Fitting a nanobody to an HD/PDEase domain protein

This site on an HD/PDEase domain-containing protein from Bacteroidota mixes acidic and basic side chains with histidines and greasy patches. A binder has to cover the nonpolar surface without leaving polar groups buried and unpaired. All structures and binding effects here are computed and would need testing in the laboratory.

Target sequence: MQVEQAGGFILDKIKKELPKHFHYHNADHALDVYTAAKQIAAGEGIIGDELELLLTAAYYHDSGFLFGQVNHEAGSCKNARQHLPDFGYTSDEIEQVCDIIMATKMPQNPHNHLGQIICDADLDYLGRNDFFILSKRLFSELVITDHLESELEWDRQQVKFLQSHHYFTQTALRLRAEGKNEHLKIITKKI

Starting nanobody: EVQLQASGGGLVQAGGSLRLSCAASGSSVDDLVMAWYRQSPGKERELVAKSNLGLTRYADSVKGRFTISNDAAKNTVDLQMNSLKPEDTAVYYCNAYPIIYALYLGSGGEVWGQGTQVTVSS

Predicted complex (target, then binder):
Amino acid sequence: MQVEQAGGFILDKIKKELPKHFHYHNADHALDVYTAAKQIAAGEGIIGDELELLLTAAYYHDSGFLFGQVNHEAGSCKNARQHLPDFGYTSDEIEQVCDIIMATKMPQNPHNHLGQIICDADLDYLGRNDFFILSKRLFSELVITDHLESELEWDRQQVKFLQSHHYFTQTALRLRAEGKNEHLKIITKKI
Amino acid sequence: EVQLQASGGGLVQAGGSLRLSCAASGSSVDDLVMAWYRQSPGKERELVAKSNLGLTRYADSVKGRFTISNDAAKNTVDLQMNSLKPEDTAVYYCNAYPIIYALYLGSGGEVWGQGTQVTVSS
């Protein structure tokens, strides 16, 4: 599996073709999730082919935004099936990548360890120091699509989401749970 | 797998009232952003009312006459329509998406109920 070549291809495609109003769901987010998945995987003892499948899924998981927002995980799997054969992936490896991608669909309900890691990586930012920066990018994207009109709506949605979210892996819990709880406290005081 | 079923339409005289109901399955209405839209012949579908975590929004043409509310016991979102006018005649559609902002992370799409006809005679 030529993971870095496959990842470089899809990141370039996203950078060139994705509409500019995607302030959050862009190539930078794919790299952010890749970096978080690699860190969490190390803490979880994931190596070899499983690590390659996971990191491929991290690169590709939001590539379906090239086809539109609705059901973008299925669109990401379409990109994986179309392009991964050119990078030395077997049909079995591609379907495993797609299974990991599909685990990122909300509400999160991962059925295996790699699914747990990608779910935690996808929402790693909730517990990080850059949370409010990335949250503002997502807010701006949601305003452009007329799903939000005010910061009060956004703050109420974030409180609901942070209250319902939990990290699955022991590694993500150790790294991020305290930071996430602090962010929840901060936003809760605003509403 | 959220599914929506709209009901409560019918024929009413101007000045009358109707209550539309949208039953949700697959999720609690308290976990959804719920809305009512309407479409008259030859016009685009327009927002009538929206409910998001206790925040309500109304089209200017219905403010003061229509009220959107959740009924957790029935798992419905209802539209109370008072002081109805002939121009309120349309097919009314309920709409939902998850309250969590994950809609833009590609999970849990927007869903539509089947339309219910409201006809207001003069």

Numbering runs sequentially along each chain, without an antibody scheme. Each step mutates the best design so far and is compared with it. Mutated residues belong to the binder, and the residues they touch belong to the target.

Step 1. Should valine in place of Leu55, with arginine in place of Tyr104, be avoided? Leu55, in CDR2, rests on Leu152, Glu153 and Arg156; Tyr104, in CDR3, touches Leu142 and hydrogen-bonds through its backbone to His25. Result: not necessarily; the pair is predicted to be neutral and is not kept. Val55 retains its neighbours, while Arg104 forms salt bridges with Asp62 and Asp122, perhaps only repaying the cost of taking a charge out of water.

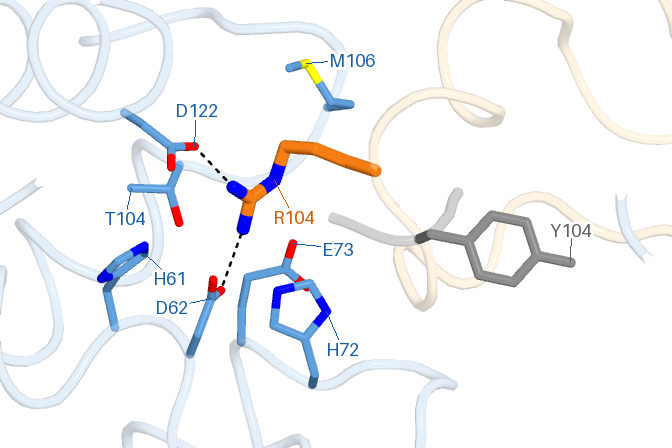
Arginine (orange) in place of Tyr104 (gray), with target residues in blue, including Asp62, His72 and Asp122. Each close-up shows one of several predicted models, with close polar atoms joined by dashes; the text counts only contacts that most of the models share.

Step 2. Does tyrosine in place of Ile100, with asparagine in place of Ser107, strengthen binding? Ile100 grazes Met106; Ser107 hydrogen-bonds to Glu73 and the Met106 backbone. Result: no, predicted binding stays about the same, and neither is kept. The variant cannot be placed reliably, so the tie says little about either position.

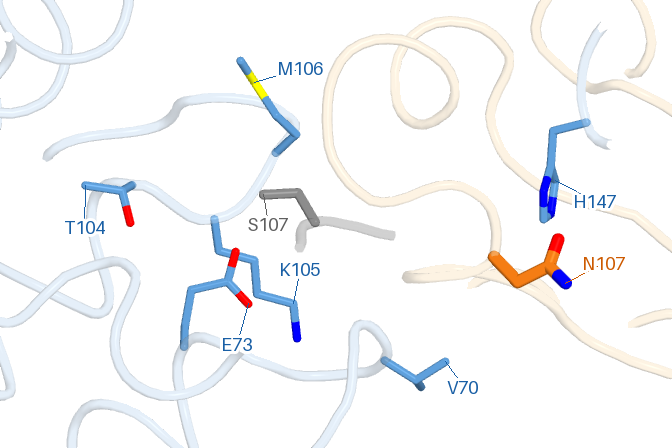
Asparagine in place of Ser107, overlaid on the earlier pose near target Glu73 and Met106.

Step 3. What happens to binding with methionine in place of Ala102 and proline in place of Tyr104? Ala102 brushes Met106, and Tyr104 meets His25 and Leu142. Result: it is expected to stay put, so the starting design stands. Met102 reaches Trp154 and Pro104 leans on His25, possibly offsetting the lost backbone hydrogen bond.

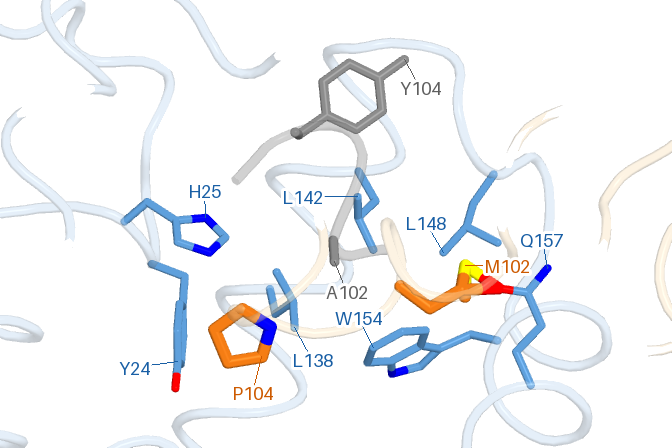
Methionine and proline in place of Ala102 and Tyr104 near target His25 and Trp154, with the old binder overlaid on the new pose.

Step 4. How do you expect phenylalanine in place of Leu105 and tyrosine in place of Gly106 to affect complex formation? Leu105 skims several residues, including Phe65 and His72; Gly106 offers a backbone hydrogen bond to His72. Result: the complex is predicted to be favoured, and both are carried forward. The pose shifts, with Phe105 against His147. Tyr106 contacts His25, Phe65, Gln69, Leu142 and His147, keeps the His72 bond and adds hydrogen bonds to Glu141 and the Asn71 backbone. A ring with a polar tip plausibly suits this mixed surface, though the two mutations share the credit.

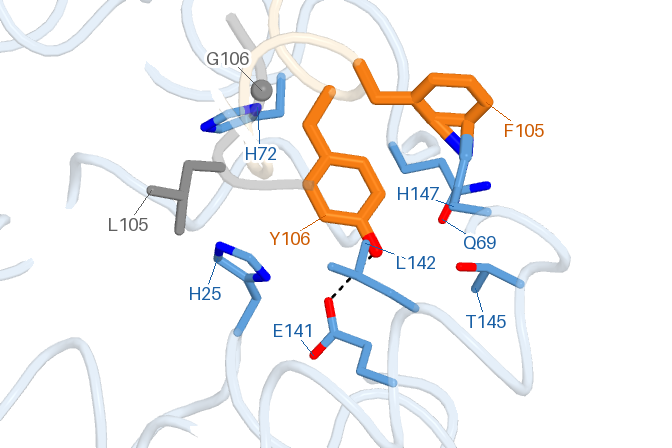
Phenylalanine and tyrosine in place of Leu105 and Gly106, among target His25, Glu141, Leu142 and His147.

Step 5. Does valine in place of Leu53 weaken or strengthen the grip? Leu53 lies against Arg156 and Gln157, its backbone bonded to Arg156. Result: it strengthens the modelled grip and is kept. Val53 adds contacts with Glu153 and Lys160, while binder Asn52 gains a hydrogen bond to target Gln157 and binder Arg57 a salt bridge to target Asp146. The shorter side chain probably seats CDR2 more snugly against this helix.

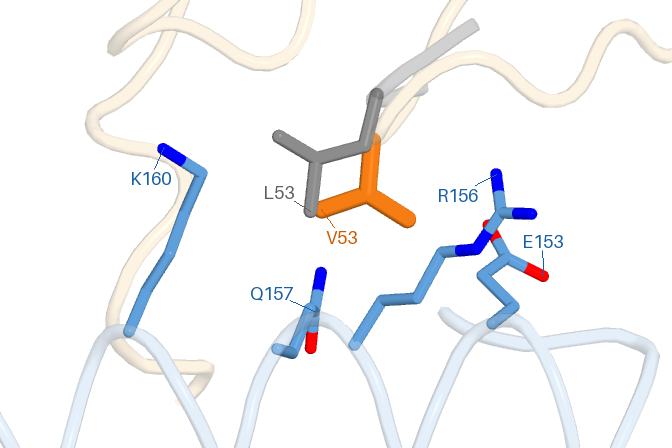
Valine in place of Leu53, beside target Glu153, Arg156, Gln157 and Lys160.

Step 6. Is the version with leucine in place of Val53 and alanine in place of Tyr101 a better binder? Val53 spans Glu153, Arg156, Gln157 and Lys160; Tyr101 touches Met106 and Phe161. Result: no, it is predicted to be poorer and is dropped. Leu53 loses Glu153 and Gln157, and Ala101 has no lasting partner. Both losses may contribute.

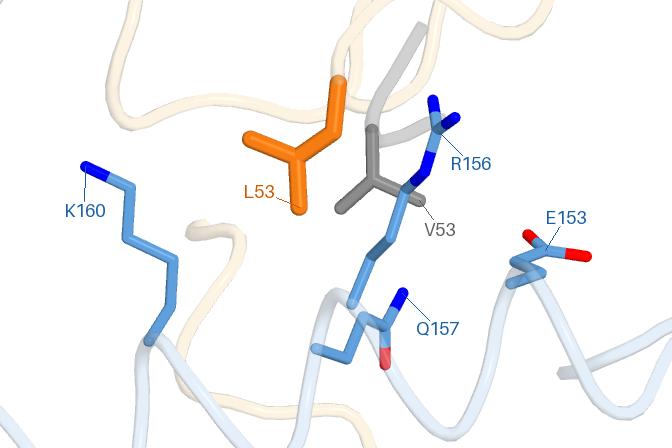
Leucine in place of Val53, beside target Glu153, Arg156, Gln157 and Lys160.

Step 7. Should phenylalanine in place of Tyr101 be avoided? The tyrosine contacts Met106 and Phe161. Result: not necessarily; it is neutral in the prediction, and tyrosine stays. Phe101 touches Met106 and Pro107, suggesting that the hydroxyl contributes little.

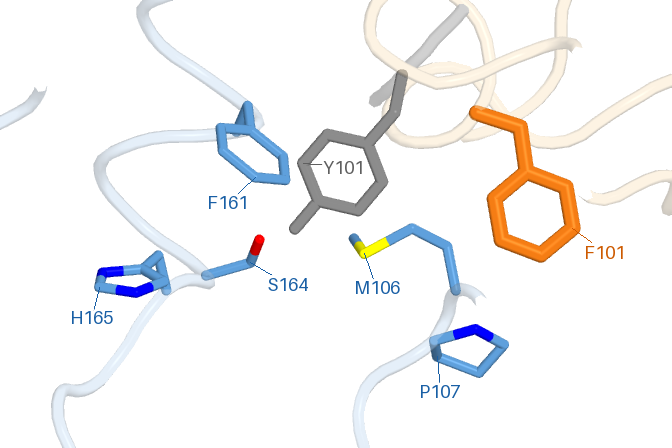
Phenylalanine in place of Tyr101, near target Met106, Pro107 and Phe161.

Step 8. Does phenylalanine in place of Asn52 strengthen binding? Asn52 hydrogen-bonds to Glu153 and Gln157. Result: no, predicted binding gets much weaker, and the mutation is discarded. No dependable pose emerges. The ring cannot supply those bonds and may be too bulky.

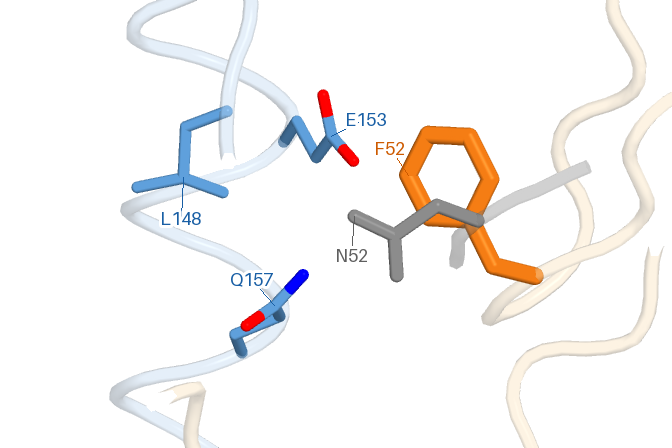
Phenylalanine in place of Asn52, near target Glu153 and Gln157.

Step 9. What happens to binding with proline in place of both Tyr101 and Tyr106? The first touches Met106 and Phe161; the second has a broad set of partners, including Phe65, Asn71 and Glu141. Result: it is expected to go down, so both tyrosines stay. Pro101 still meets Phe161, but Pro106 only grazes His147, and binder Ser107 loses its bond to target Glu73. Proline lacks both an aromatic ring and a backbone NH, a likely handicap at 106.

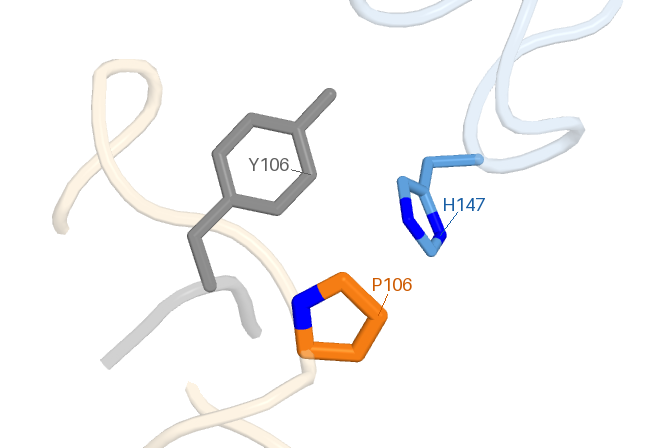
Proline in place of Tyr106 near target His147, with the old binder overlaid on the new pose.

Step 10. What do you predict for the complex with serine in place of Asn52 and leucine in place of Tyr101? Asn52 bonds to Glu153 and Gln157; Tyr101 rests against Met106 and Phe161. Result: its formation is predicted to be favoured, and both are adopted. Ser52 keeps both hydrogen bonds, Leu101 touches Met106 and Pro107, and binder Lys50 gains a salt bridge to target Glu153. Smaller side chains may fit more easily, but neither is tested alone.

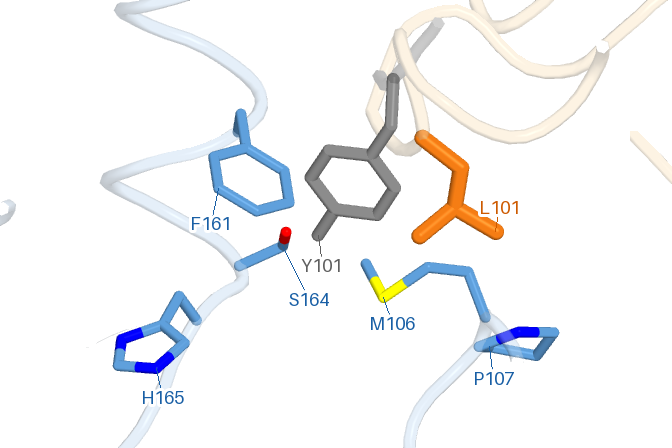
Leucine in place of Tyr101, near target Met106, Pro107 and Phe161.

Step 11. Does threonine in place of Lys50 loosen or tighten the grip? Lys50 pairs with Glu153 and hydrogen-bonds to the His147 backbone. Result: it greatly loosens the computed grip, so lysine stays. The model finds no trustworthy placement. Threonine is uncharged and probably too short to reach either partner.

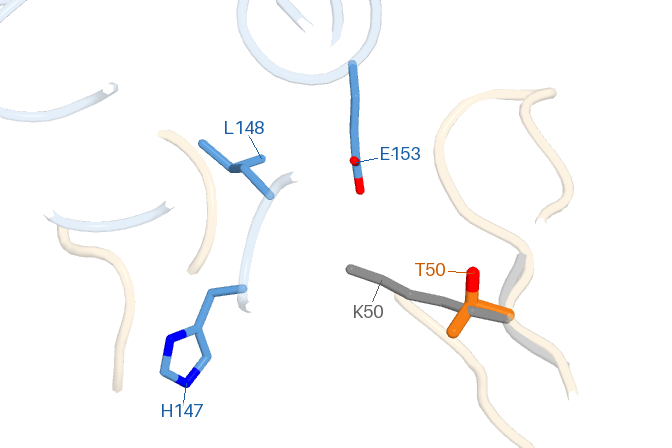
Threonine in place of Lys50, overlaid on the earlier pose near target His147 and Glu153.

Step 12. Do tryptophan in place of Asp31 and serine in place of Ile99 make a better binder? Asp31, in CDR1, forms a salt bridge with Lys160; Ile99 lies against Gln157 and Lys160. Result: no, a poorer one is predicted, and neither is kept. Trp31 touches Lys160 and Ser164 but cannot pair charges, and Ser99 hardly reaches Gln157. These losses apparently outweigh contacts gained elsewhere.

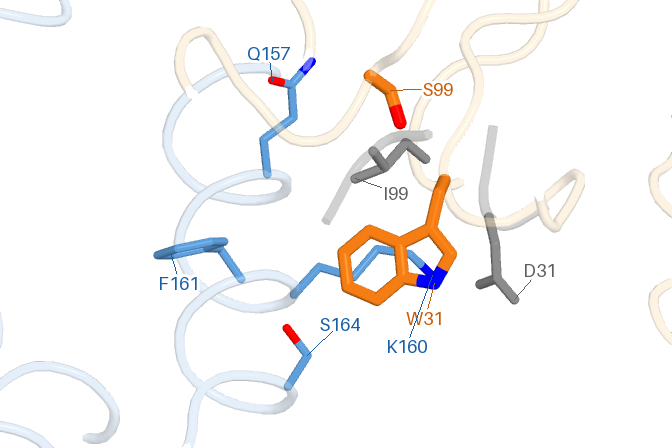
Tryptophan and serine in place of Asp31 and Ile99, near target Gln157, Lys160 and Ser164.

Step 13. Should leucine in place of Lys50 be avoided? The lysine links Glu153 and the His147 backbone. Result: yes, predicted binding drops sharply, and it is rejected. Leu50 makes no stable contact. Together with threonine, this suggests that the position needs both reach and a hydrogen-bond donor.

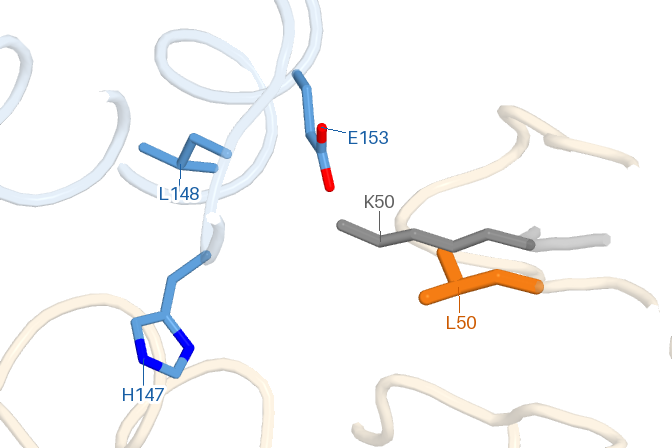
Leucine in place of Lys50, near target His147 and Glu153.

Step 14. Does leucine in place of Val53, with tyrosine in place of Ile100, strengthen binding? Val53 sits against the helix from Glu153 to Lys160, and Ile100 touches Phe161. Result: no, modelled binding gets weaker, and both are dropped. Leu53 again misses Glu153, consistent with step 5. Tyr100 adds Lys160 and Ser164, so more contacts need not mean a better fit.

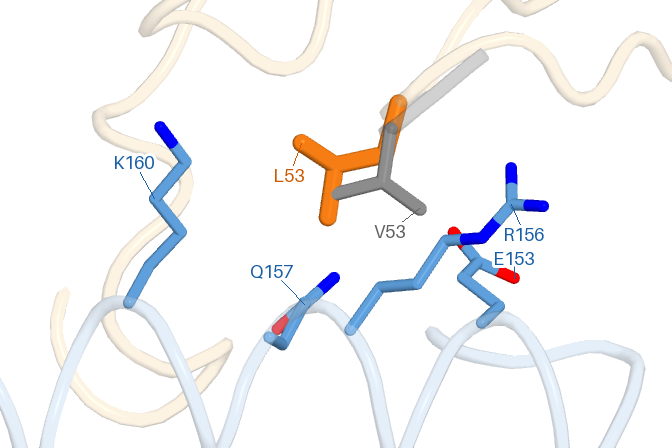
Leucine in place of Val53, alongside target Glu153, Arg156, Gln157 and Lys160.

Step 15. What happens to binding with glycine in place of Ser52 and leucine in place of Tyr97? Ser52 bonds to Glu153 and Gln157; Tyr97 just brushes His147. Result: it is expected to fall steeply, and neither is kept. Both new residues lack a steady partner, the pose shifts, and binder Val53 loses target Arg156. Removing the serine hydroxyl may unseat CDR2, though Leu97 could also contribute.

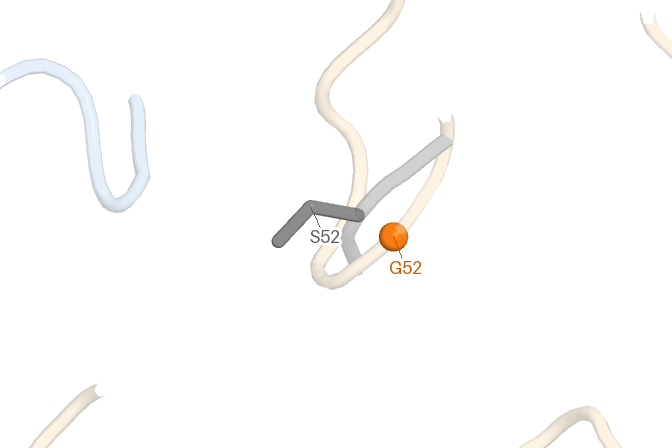
Glycine in place of Ser52, with the old binder overlaid on the new pose and no target residue close enough to draw.

Step 16. How should glycine in place of Ile100 and phenylalanine in place of Tyr104 affect complex formation? Ile100 touches Phe161, while Tyr104 now lies against Met106 and Pro107. Result: the complex is predicted to be strongly favoured, and both are carried forward. Phe104 keeps those partners, and Gly100 only skims Gln157 and Phe161. Binder Leu101 gains target Leu138 and Trp154, and binder Tyr97 bonds to target His147, although the binder's Lys50 loses its salt bridge. Glycine may let the loop settle leucine into a hydrophobic patch, but the two mutations are not separated.

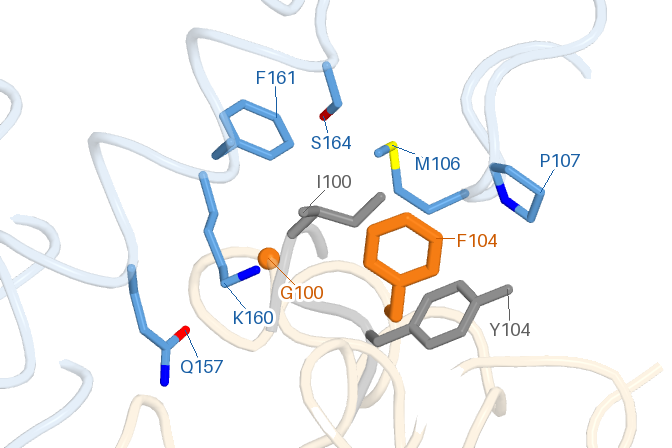
Glycine and phenylalanine in place of Ile100 and Tyr104, near target Met106, Pro107, Gln157 and Phe161.

Step 17. Do asparagine in place of Ser52 and tyrosine in place of Gly100 weaken or strengthen the grip? Ser52 bonds to Glu153 and Gln157; Gly100 lightly touches Gln157 and Phe161. Result: they greatly weaken the predicted grip and are discarded. Asn52 bonds only to Glu153, and Tyr100 meets Phe161. Binder Leu101 loses target Gln157, and binder Tyr97 its bond to target His147, suggesting that the added bulk disturbs CDR3.

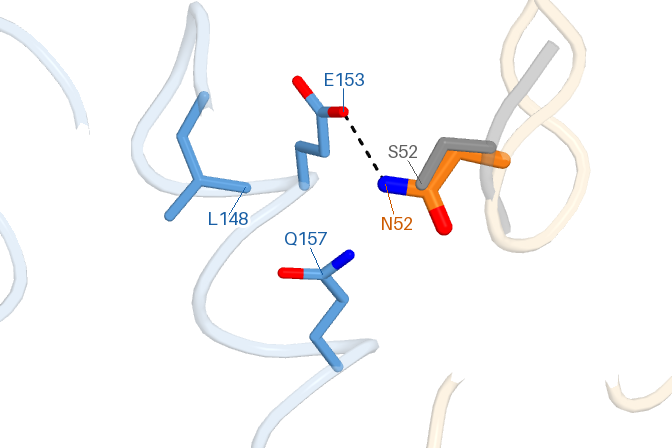
Asparagine in place of Ser52, near target Glu153 and Gln157.

Step 18. Is the version with glutamine in place of Gly54 and glutamate in place of Leu55 a better binder? Gly54 grazes Arg156; Leu55 rests on Leu152 and Glu153. Result: no, it is predicted to be far poorer and is dropped. Its pose is uncertain. Glu55 might repel target Glu153, or Gln54 might strain the loop.

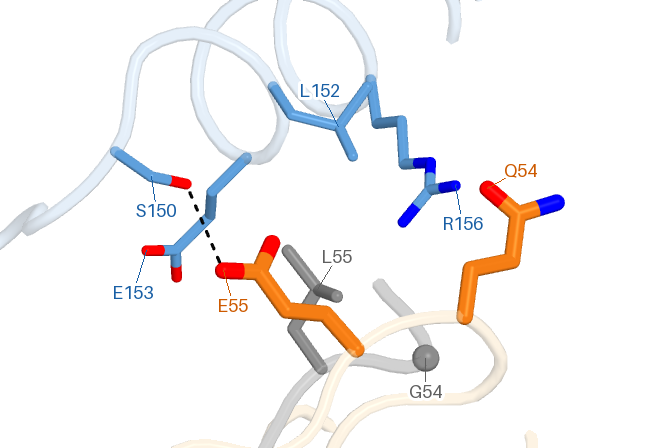
Glutamine and glutamate in place of Gly54 and Leu55, near target Leu152, Glu153 and Arg156.

The best design overall comes from step 16. It has a confidently modelled interface and is predicted to bind far better than the start, carrying Ser52, Val53, Gly100, Leu101, Phe104, Phe105 and Tyr106.

Final nanobody: EVQLQASGGGLVQAGGSLRLSCAASGSSVDDLVMAWYRQSPGKERELVAKSSVGLTRYADSVKGRFTISNDAAKNTVDLQMNSLKPEDTAVYYCNAYPIGLALFFYSGGEVWGQGTQVTVSS

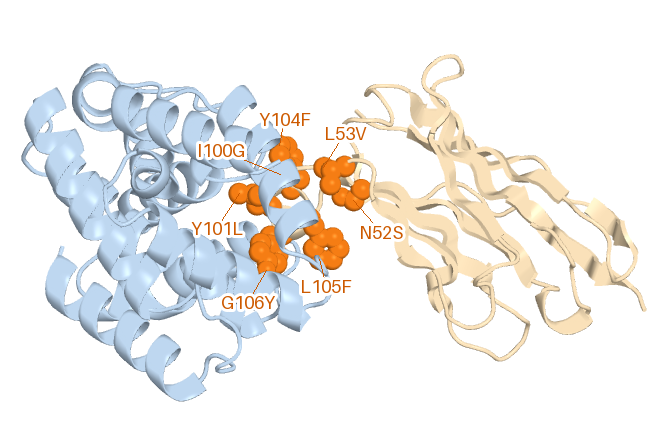
The final complex, with the target pale blue, the binder pale orange and side chains that differ from the start as orange spheres.

What does this target want? In CDR2, the predictions favour lysine at 50 to reach the target's His147 backbone, a small polar residue at 52 for its Glu153 and Gln157, and compact valine at 53. Binder 55 stays nonpolar against target Leu152. Salt bridges join binder Asp31 to target Lys160, and binder Arg57 to target Asp146 and Glu149.

In CDR3, they favour glycine at 100 beside leucine at 101, which nestles among target Leu138, Trp154 and Phe161. Aromatic rings follow: 104 against target Met106 and Pro107, 105 against target His147, and tyrosine at 106 covering target Phe65 and Leu142 while bonding to Glu141. Binder Ser107 adds a hydrogen bond to target Glu73.

The clearest predicted penalties come from replacing Lys50 with threonine or leucine and from putting phenylalanine at 52. Leucine at 53 also fares worse than valine. On the weaker evidence of paired mutations, the predictions discourage glycine at 52, glutamate at 55, bulk at 100, proline at 106 and giving up Asp31 and Ile99.